Matching nanobody side chains to a helical site on a tautomerase family protein

A site that mixes acidic and nonpolar groups poses two problems at once. Its carboxylates need polar partners to replace displaced water, while its hydrocarbon surfaces need close packing. Such a site lies on a tautomerase family protein from Hydrogenophaga, approached here with a nanobody. Every structure and every effect on binding described below is calculated, and none is measured.

The target sequence, possibly one domain of the protein, is: MPIIKFHVPDHPADDQALAQMADRIHEVCVGALQAQPDAIQLLIVPSRVLCGQPVYIEVLYREQPHRNAPVMAQLMQVLAAQSQAVFGATPRIRCIAVDQRLLHALH

The starting nanobody is: QVQLQESGGGLVQAGGSLRLSCAASGSVSSLGRTTWYRQAPGKQREWVATMTSSGKTYYASSVEGRFTLSRDNAKNTVYLQMNSLKPEDTAVYYCNLIYGGRSYWGQGTQVTVSS

Computed backbone of the complex, before any changes:
Amino acid sequence: MPIIKFHVPDHPADDQALAQMADRIHEVCVGALQAQPDAIQLLIVPSRVLCGQPVYIEVLYREQPHRNAPVMAQLMQVLAAQSQAVFGATPRIRCIAVDQRLLHALH
Amino acid sequence: QVQLQESGGGLVQAGGSLRLSCAASGSVSSLGRTTWYRQAPGKQREWVATMTSSGKTYYASSVEGRFTLSRDNAKNTVYLQMNSLKPEDTAVYYCNLIYGGRSYWGQGTQVTVSS
Repeated sequence: MPIIKFHVPDHPADDQALAQMADRIHEVCVGALQAQPDAIQLLIVPSRVLCGQPVYIEVLYREQPHRNAPVMAQLMQVLAAQSQAVFGATPRIRCIAVDQRLLHALH
Repeated sequence: QVQLQESGGGLVQAGGSLRLSCAASGSVSSLGRTTWYRQAPGKQREWVATMTSSGKTYYASSVEGRFTLSRDNAKNTVYLQMNSLKPEDTAVYYCNLIYGGRSYWGQGTQVTVSS
């Protein structure tokens, strides 16, 4: 964790733009969230939007004392900027904290 | 279509060095995100190191300071320089490339470190 899903309607984005987006988001996760580099999962999930904003971003992250409101705002600023640059849309973003004592995971 | 070819594995004495190569061919215009994994017999696959498309590198704590990633963009090849090798580094090493939202794997190269 974190796991970050961009729900995006069918949008042609070139591979270089996607690679640059992935690098920027990975950097903020390592830097600001102090995530382990191999624990970051970033996905584009194709969607058909029936209502709401075209781009929806969901972040699942492990709750940590240093992952406070300013840190999560920094992540959301980067996510919003990347959504605008790559998909031309202001996203809806939801960050959901997971209590590590309740998390069951396989690596 | 993209294909990966790993090379450079072999038998080496503890304290020695090897350089692994991961060469990408096919419909690839630049290197994407390249990751090395390793798997010892009877163990789960272990993350070793990652090079991002921009060239930034990250290492597992067990190899940091001993292993170094580099690349040659003209050859679409990523290198893993492995120094100060230990018997615990014995494994099949796999290269993974993420390019265009797709994941590609090589066949693996055996690294054996004798004491």

Numbering runs sequentially along each chain, without an antibody scheme. The site is largely helical. Initially, the binder's Arg33 in CDR1 forms a salt bridge with the target's Asp23 and lies against its His26. In CDR2, Thr52 packs on Asp23, Ser53 and Ser54 hydrogen-bond to it, and Tyr58 covers the target's His26, Val30 and Pro37. Framework Trp47 rests on the target's Pro37 and Asp38. Each step makes substitutions in the binder and is compared with the best design so far, called the reference.

The first step combines T52Y in CDR2 with G100Y in CDR3 and is predicted to strengthen binding. Where Thr52 only packed on the target's Asp23, Tyr52 lies against His26 and Glu27 and hydrogen-bonds to His26, including its backbone. Tyrosine offers a broad ring and a polar tip, which plausibly suits this mixed surface. Tyr100 packs on the target's Gln16, whereas glycine merely grazed Asp15. The pose shifts, bringing the binder's Tyr58 onto Glu27 and Gly31 but costing both serine bonds to Asp23 and the Trp47 contact with Asp38. The substitutions cannot be credited separately, and both enter the reference.

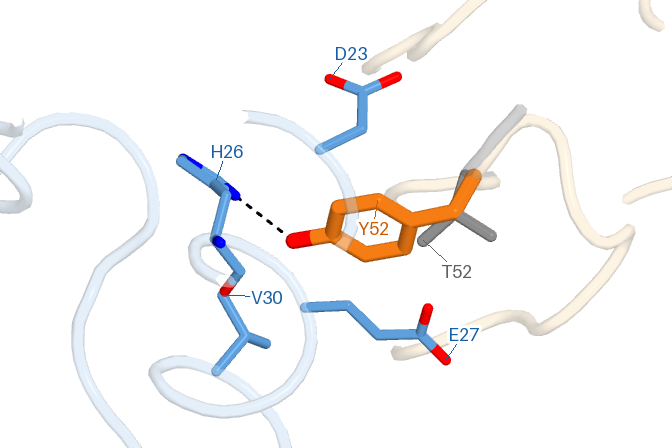
T52Y beside target Asp23, His26, Glu27 and Val30, with the old binder laid onto the new pose, the old side chain gray, the new one orange and target residues blue. In every panel, a dashed line is a polar contact in that particular model; the text follows the consensus of the predictions, so the two can differ.

The next step, R33Q with Y52I, is predicted to weaken binding greatly. No reliable pose emerges, so only the former contacts can guide interpretation. Glutamine lacks the charge with which Arg33 paired with the target's Asp23, and isoleucine cannot supply the hydrogen bonds of Tyr52 to His26. The reference stands.

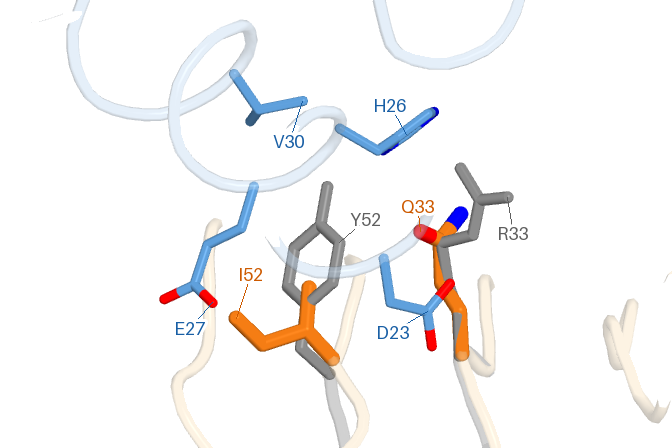
R33Q and Y52I overlaid on the reference pose, near target Asp23, His26 and Glu27.

With Y52F and Y58F, both in CDR2, the nanobody is predicted to bind worse, and the pair is dropped. Each substitution removes just a hydroxyl. Phe52 still packs on the target's His26 and Glu27 and adds Val30, but makes no hydrogen bonds. Phe58 keeps Val30 and Gly31 while losing its bond and packing with Glu27. Elsewhere in the binder, Ser53 regains a bond to Asp23 and Arg33 loses one to His26. The result suggests that at least one hydroxyl contributes something the ring cannot.

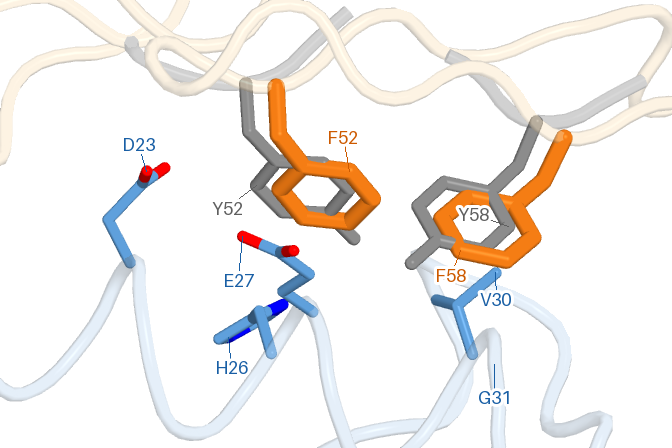
Y52F and Y58F with target His26, Glu27, Val30 and Gly31.

Y52N together with K56H in CDR2 is predicted to be highly damaging. The variant has no dependable pose and is set aside. Asparagine can form hydrogen bonds but is probably too short to reproduce those of Tyr52 with the target's His26. Histidine also replaces a flexible, positive lysine that lay against the acidic Glu27.

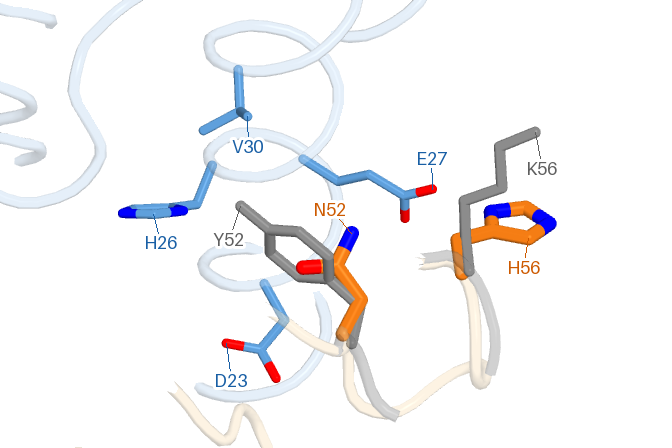
Y52N and K56H overlaid on the reference pose, near target His26 and Glu27.

Pairing R33W with Y52T is predicted to weaken binding severely, and leaves the reference unchanged. The binder cannot be placed with confidence. Tryptophan supplies bulk but no charge for the target's Asp23, while threonine gives up the ring that lay on His26 and Glu27. Because Thr52 did support a pose in the starting design, it is not inherently incompatible with the site.

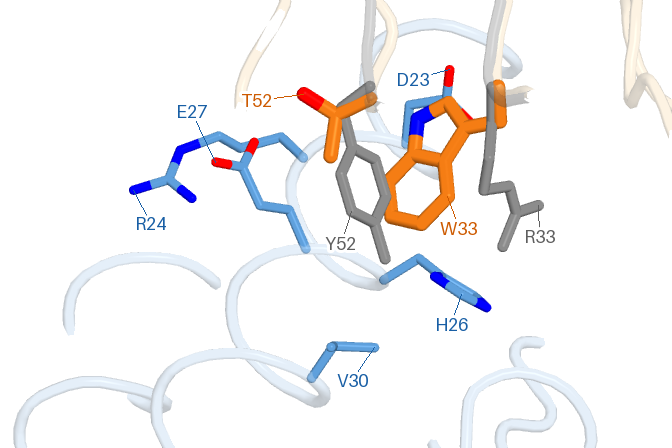
R33W and Y52T overlaid on the reference pose, near target Asp23, Arg24, His26 and Glu27.

The variant carrying R33L and Y52T is predicted to bind far worse and is not retained. Its placement is again uncertain. Leucine is smaller than tryptophan, so excess bulk at position 33 is unlikely to be the common cause. Both variants lack the salt bridge to the target's Asp23 and the tyrosine bonds to His26.

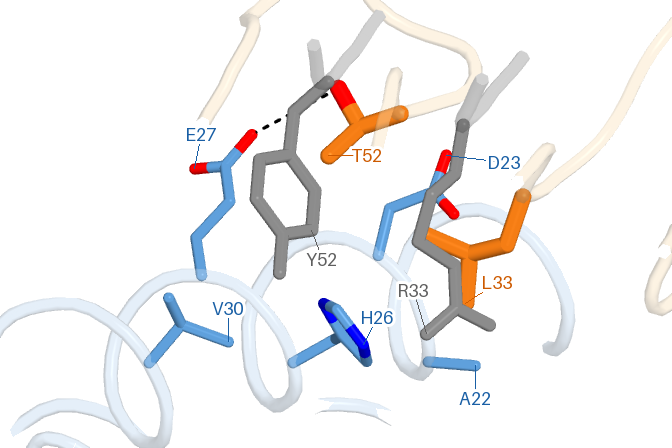
R33L and Y52T with target Ala22, Asp23, His26 and Glu27.

For Y58H with Y100T, the prediction is much weaker binding, so neither is kept. No trustworthy pose is found, even with the binder's Arg33 and Tyr52 intact. Histidine's shorter reach may not span the target's Glu27, Val30 and Gly31 as Tyr58 did, and threonine offers less surface to Gln16. Either loss could be responsible.

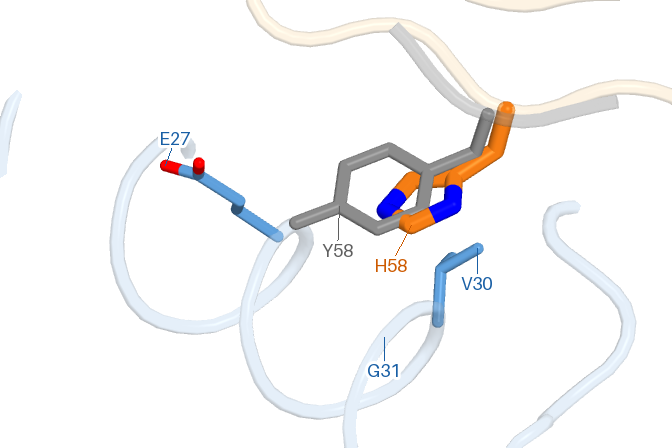
Y58H with target Glu27, Val30 and Gly31.

Y52F combined with S53Y in CDR2 is predicted to weaken binding. Phe52 packs broadly across the target's Asp23, His26, Glu27 and Val30, but its hydrogen bonds are gone, as is that between the binder's Arg33 and His26. Ser53 had scarcely reached Asp23, and Tyr53 bonds to it through the backbone, which requires no aromatic ring. Wider packing apparently does not offset the lost polar contacts, and the reference remains.

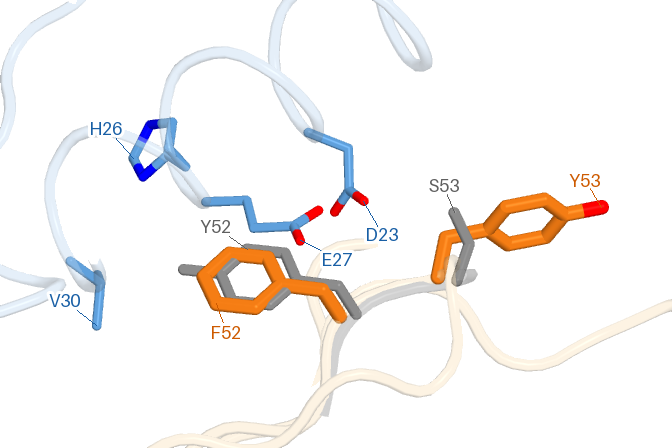
Y52F and S53Y with target Asp23, His26, Glu27 and Val30.

Introducing Y52T and Y58L is predicted to be very damaging, and the variant is discarded. It yields no credible pose. Both CDR2 rings disappear from the stretch between the target's His26 and Gly31. Leucine could in principle pack on Val30, but it has no donor for the Glu27 carboxylate.

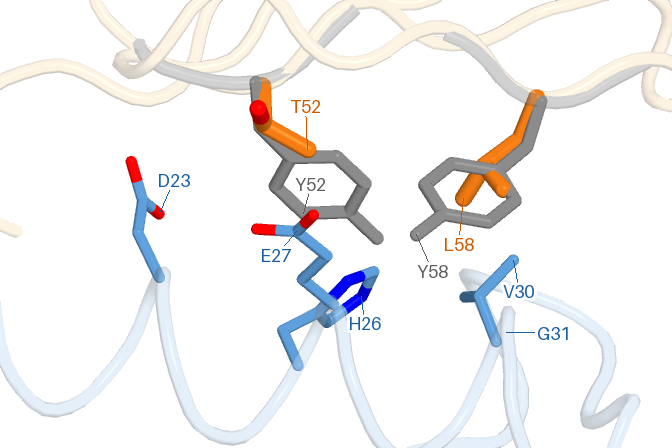
Y52T and Y58L overlaid on the reference pose, near target His26, Glu27, Val30 and Gly31.

L31A in CDR1 with K56N in CDR2 is predicted to be advantageous, and both pass into the reference. Neither leucine nor alanine at position 31 makes a steady target contact. Lys56 only packed on the target's Glu27, whereas Asn56 also hydrogen-bonds to it, so a short amide may be better placed than a long charged chain. The binder's Ser53 regains its bond to Asp23, and Arg33 loses its bond to His26, which therefore seems dispensable. The new Glu27 bond is a plausible source of the gain, although an indirect effect of Ala31 cannot be excluded.

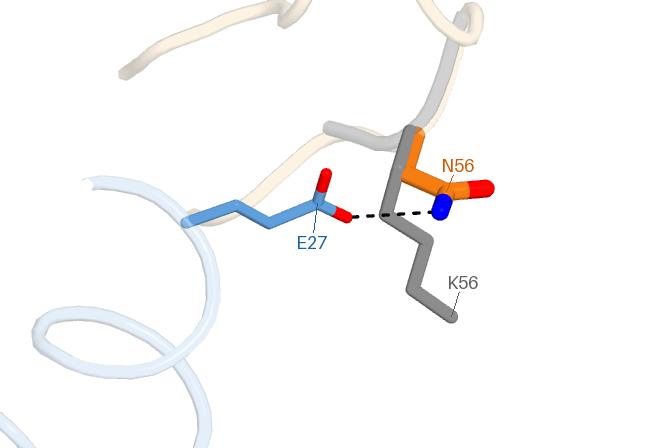
K56N with target Glu27.

Against this reference, R33F with Y52T is predicted to bind much worse and is not adopted. No pose is well defined. Phenylalanine might pack on the target's His26, as Arg33 did, but it cannot pair with Asp23, and threonine again removes the tyrosine's ring and reach.

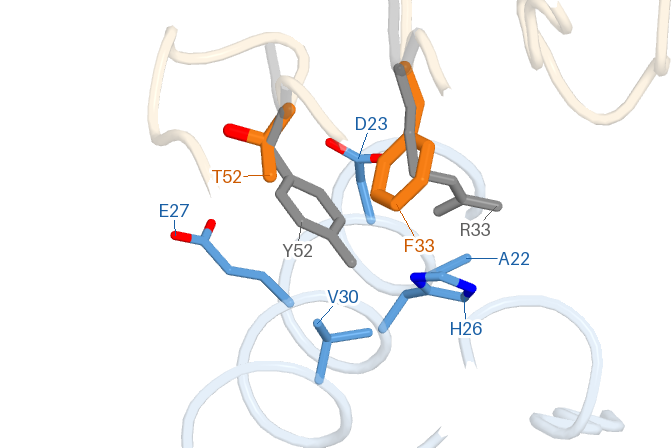
R33F and Y52T overlaid on the reference pose, near target Asp23, His26 and Glu27.

R33K and Y52F together are predicted to weaken binding sharply, leaving the reference in place. Lys33 retains a positive charge, yet it hydrogen-bonds to the target's His26 and forms no salt bridge with Asp23. Phe52 packs on His26, Glu27 and Val30 without hydrogen bonds, and a new bond from the binder's Tyr37 to the target's Asp38 does not make up the difference. The length and forked tip of arginine may matter as well as its charge.

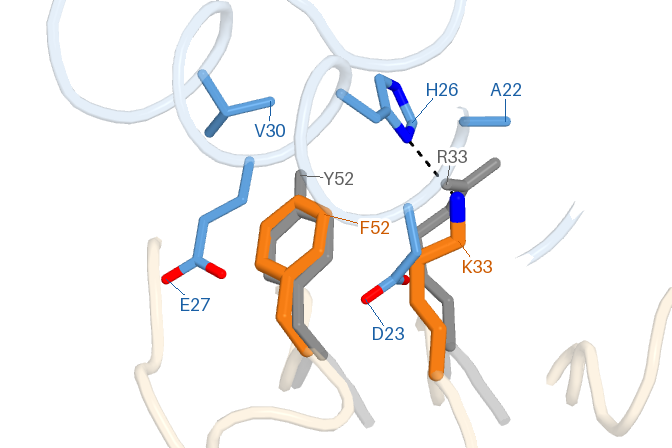
R33K and Y52F with target Asp23, His26, Glu27 and Val30.

When Y52N is joined by Y58H, binding is predicted to be far weaker, and both are rejected. The model settles on no convincing pose. Both replacements can form hydrogen bonds, but they are shorter than the tyrosines that engaged the target's His26 and Glu27. Polarity without matching reach and packing appears insufficient.

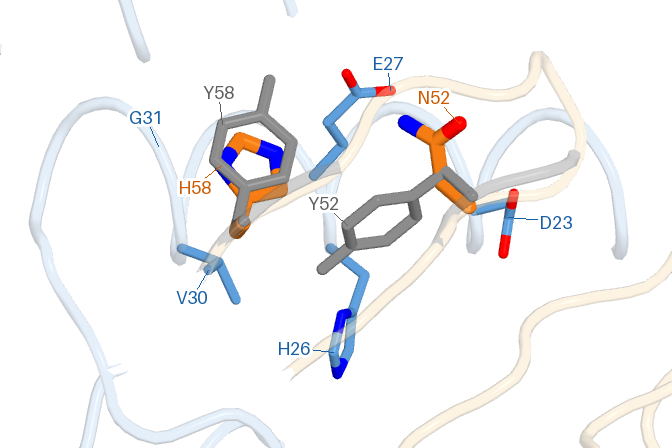
Y52N and Y58H overlaid on the reference pose, near target His26, Glu27, Val30 and Gly31.

S54G in CDR2 with G101L in CDR3 is predicted to strengthen binding, and this design becomes the reference. Ser54 only brushed the target's Glu27, and Gly54 makes no steady contact. Gly101 hardly reached the target's Ala19, whereas Leu101 packs on both Leu18 and Ala19. Covering this nonpolar patch with a branched hydrocarbon is the likelier explanation, though glycine could also help the CDR2 loop adjust.

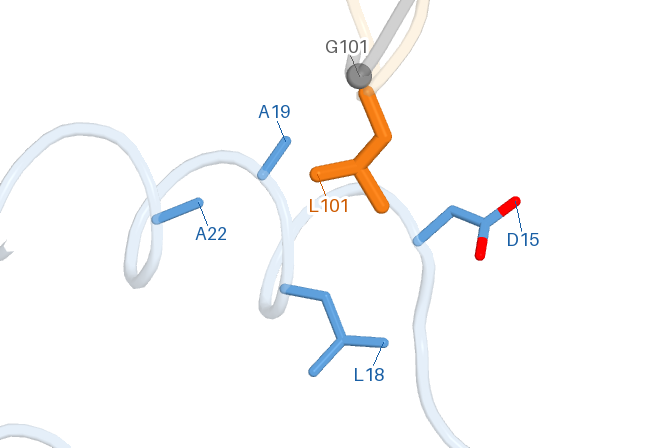
G101L with target Asp15, Leu18, Ala19 and Ala22.

The design bearing R33P and G54S is predicted to bind worse and is not carried forward. Pro33 packs on the target's Asp23 but forfeits the salt bridge and the His26 contact. Ser54 makes a hydrogen bond to Glu27 that glycine lacked, suggesting that the cost lies mainly at position 33. The decline is milder than with the other Arg33 replacements, perhaps because Tyr52 is retained here.

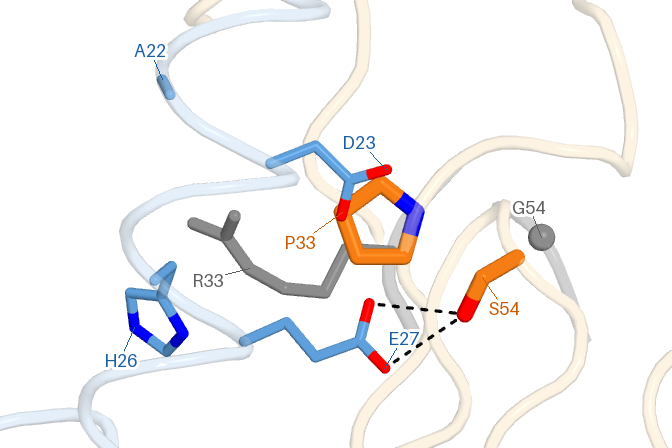
R33P and G54S with target Ala22, Asp23, His26 and Glu27.

G32R in CDR1 with T50I in CDR2 is predicted to be tolerated, with essentially no change in binding. Position 32 makes no lasting target contact with either residue. Ile50 packs on the target's Pro37, which threonine only skimmed, but the binder's Trp47 loses its contact with Val30. One nonpolar contact may simply be traded for another, and the reference is kept.

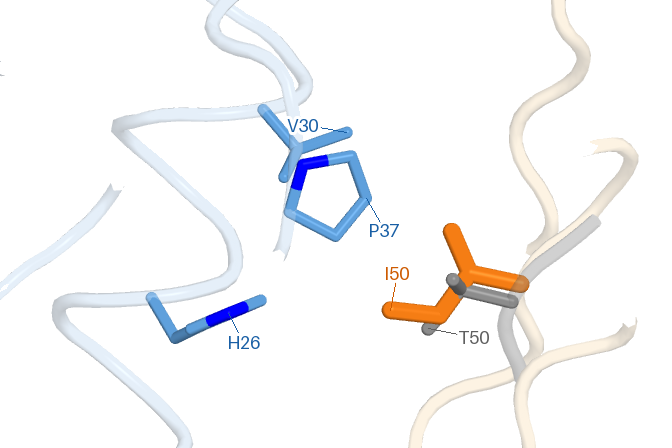
T50I with target His26, Val30 and Pro37.

Y52F with Y58D is predicted to be severely damaging and does not replace the reference. No pose can be assigned reliably. Phenylalanine removes the hydroxyl serving the target's His26, while aspartate removes the ring over Val30 and Gly31 and would bring a negative charge near Glu27, where repulsion is likely.

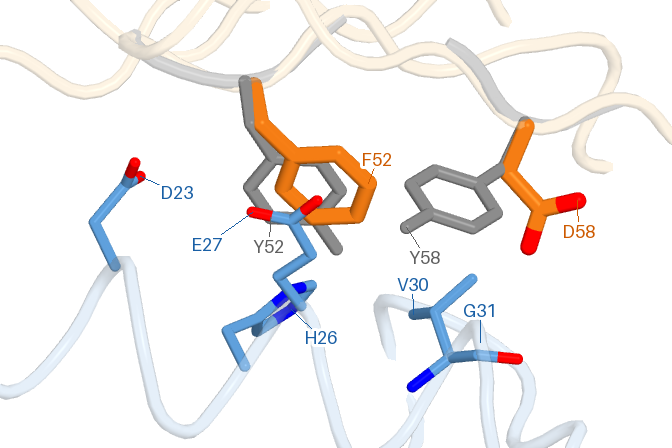
Y52F and Y58D overlaid on the reference pose, near target His26, Glu27, Val30 and Gly31.

The best design overall carries L31A, T52Y, S54G, K56N, G100Y and G101L. It is predicted to bind far better than the starting nanobody, although confidence in its modelled interface is only moderate.

Its sequence is: QVQLQESGGGLVQAGGSLRLSCAASGSVSSAGRTTWYRQAPGKQREWVATMYSGGNTYYASSVEGRFTLSRDNAKNTVYLQMNSLKPEDTAVYYCNLIYYLRSYWGQGTQVTVSS

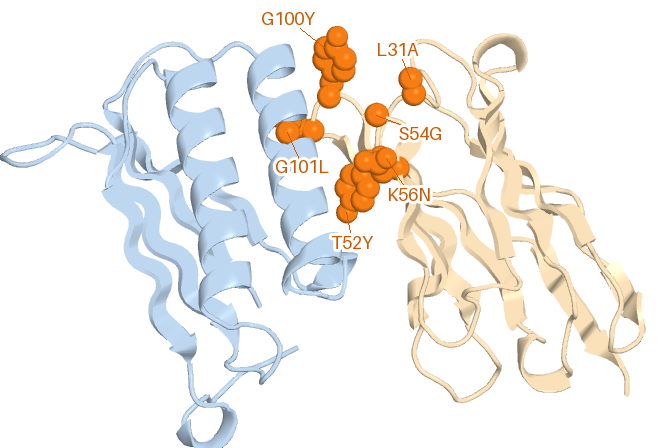
The whole final complex, with the target pale blue, the binder pale orange and side chains that differ from the start as orange spheres.

The predictions favor a binder that supplies polar partners to the target's Asp23, His26 and Glu27 and covers the nonpolar surface on either side. For Asp23, they favor arginine at binder position 33, supported by hydrogen bonds from Ser53. For His26 and Glu27, they favor tyrosines at 52 and 58, the latter also covering Val30 and Gly31, and a short hydrogen-bonding amide at 56. In CDR3, the preferred design places a ring at 100 against the target's Gln16 and a branched hydrophobic residue at 101 against Leu18 and Ala19. The framework completes the modelled interface, with Trp47 on the target's Val30 and Pro37 and Arg45 in a salt bridge with Asp38.

The predictions disfavor replacing Arg33, even with lysine, shortening either CDR2 tyrosine or removing its hydroxyl, and placing an acid at 58 beside the target's Glu27. Since every substitution was made in a pair, these preferences are inferences, best supported where they recur. Together they favor side chains that both pack on this site and deliver a polar group to the right place.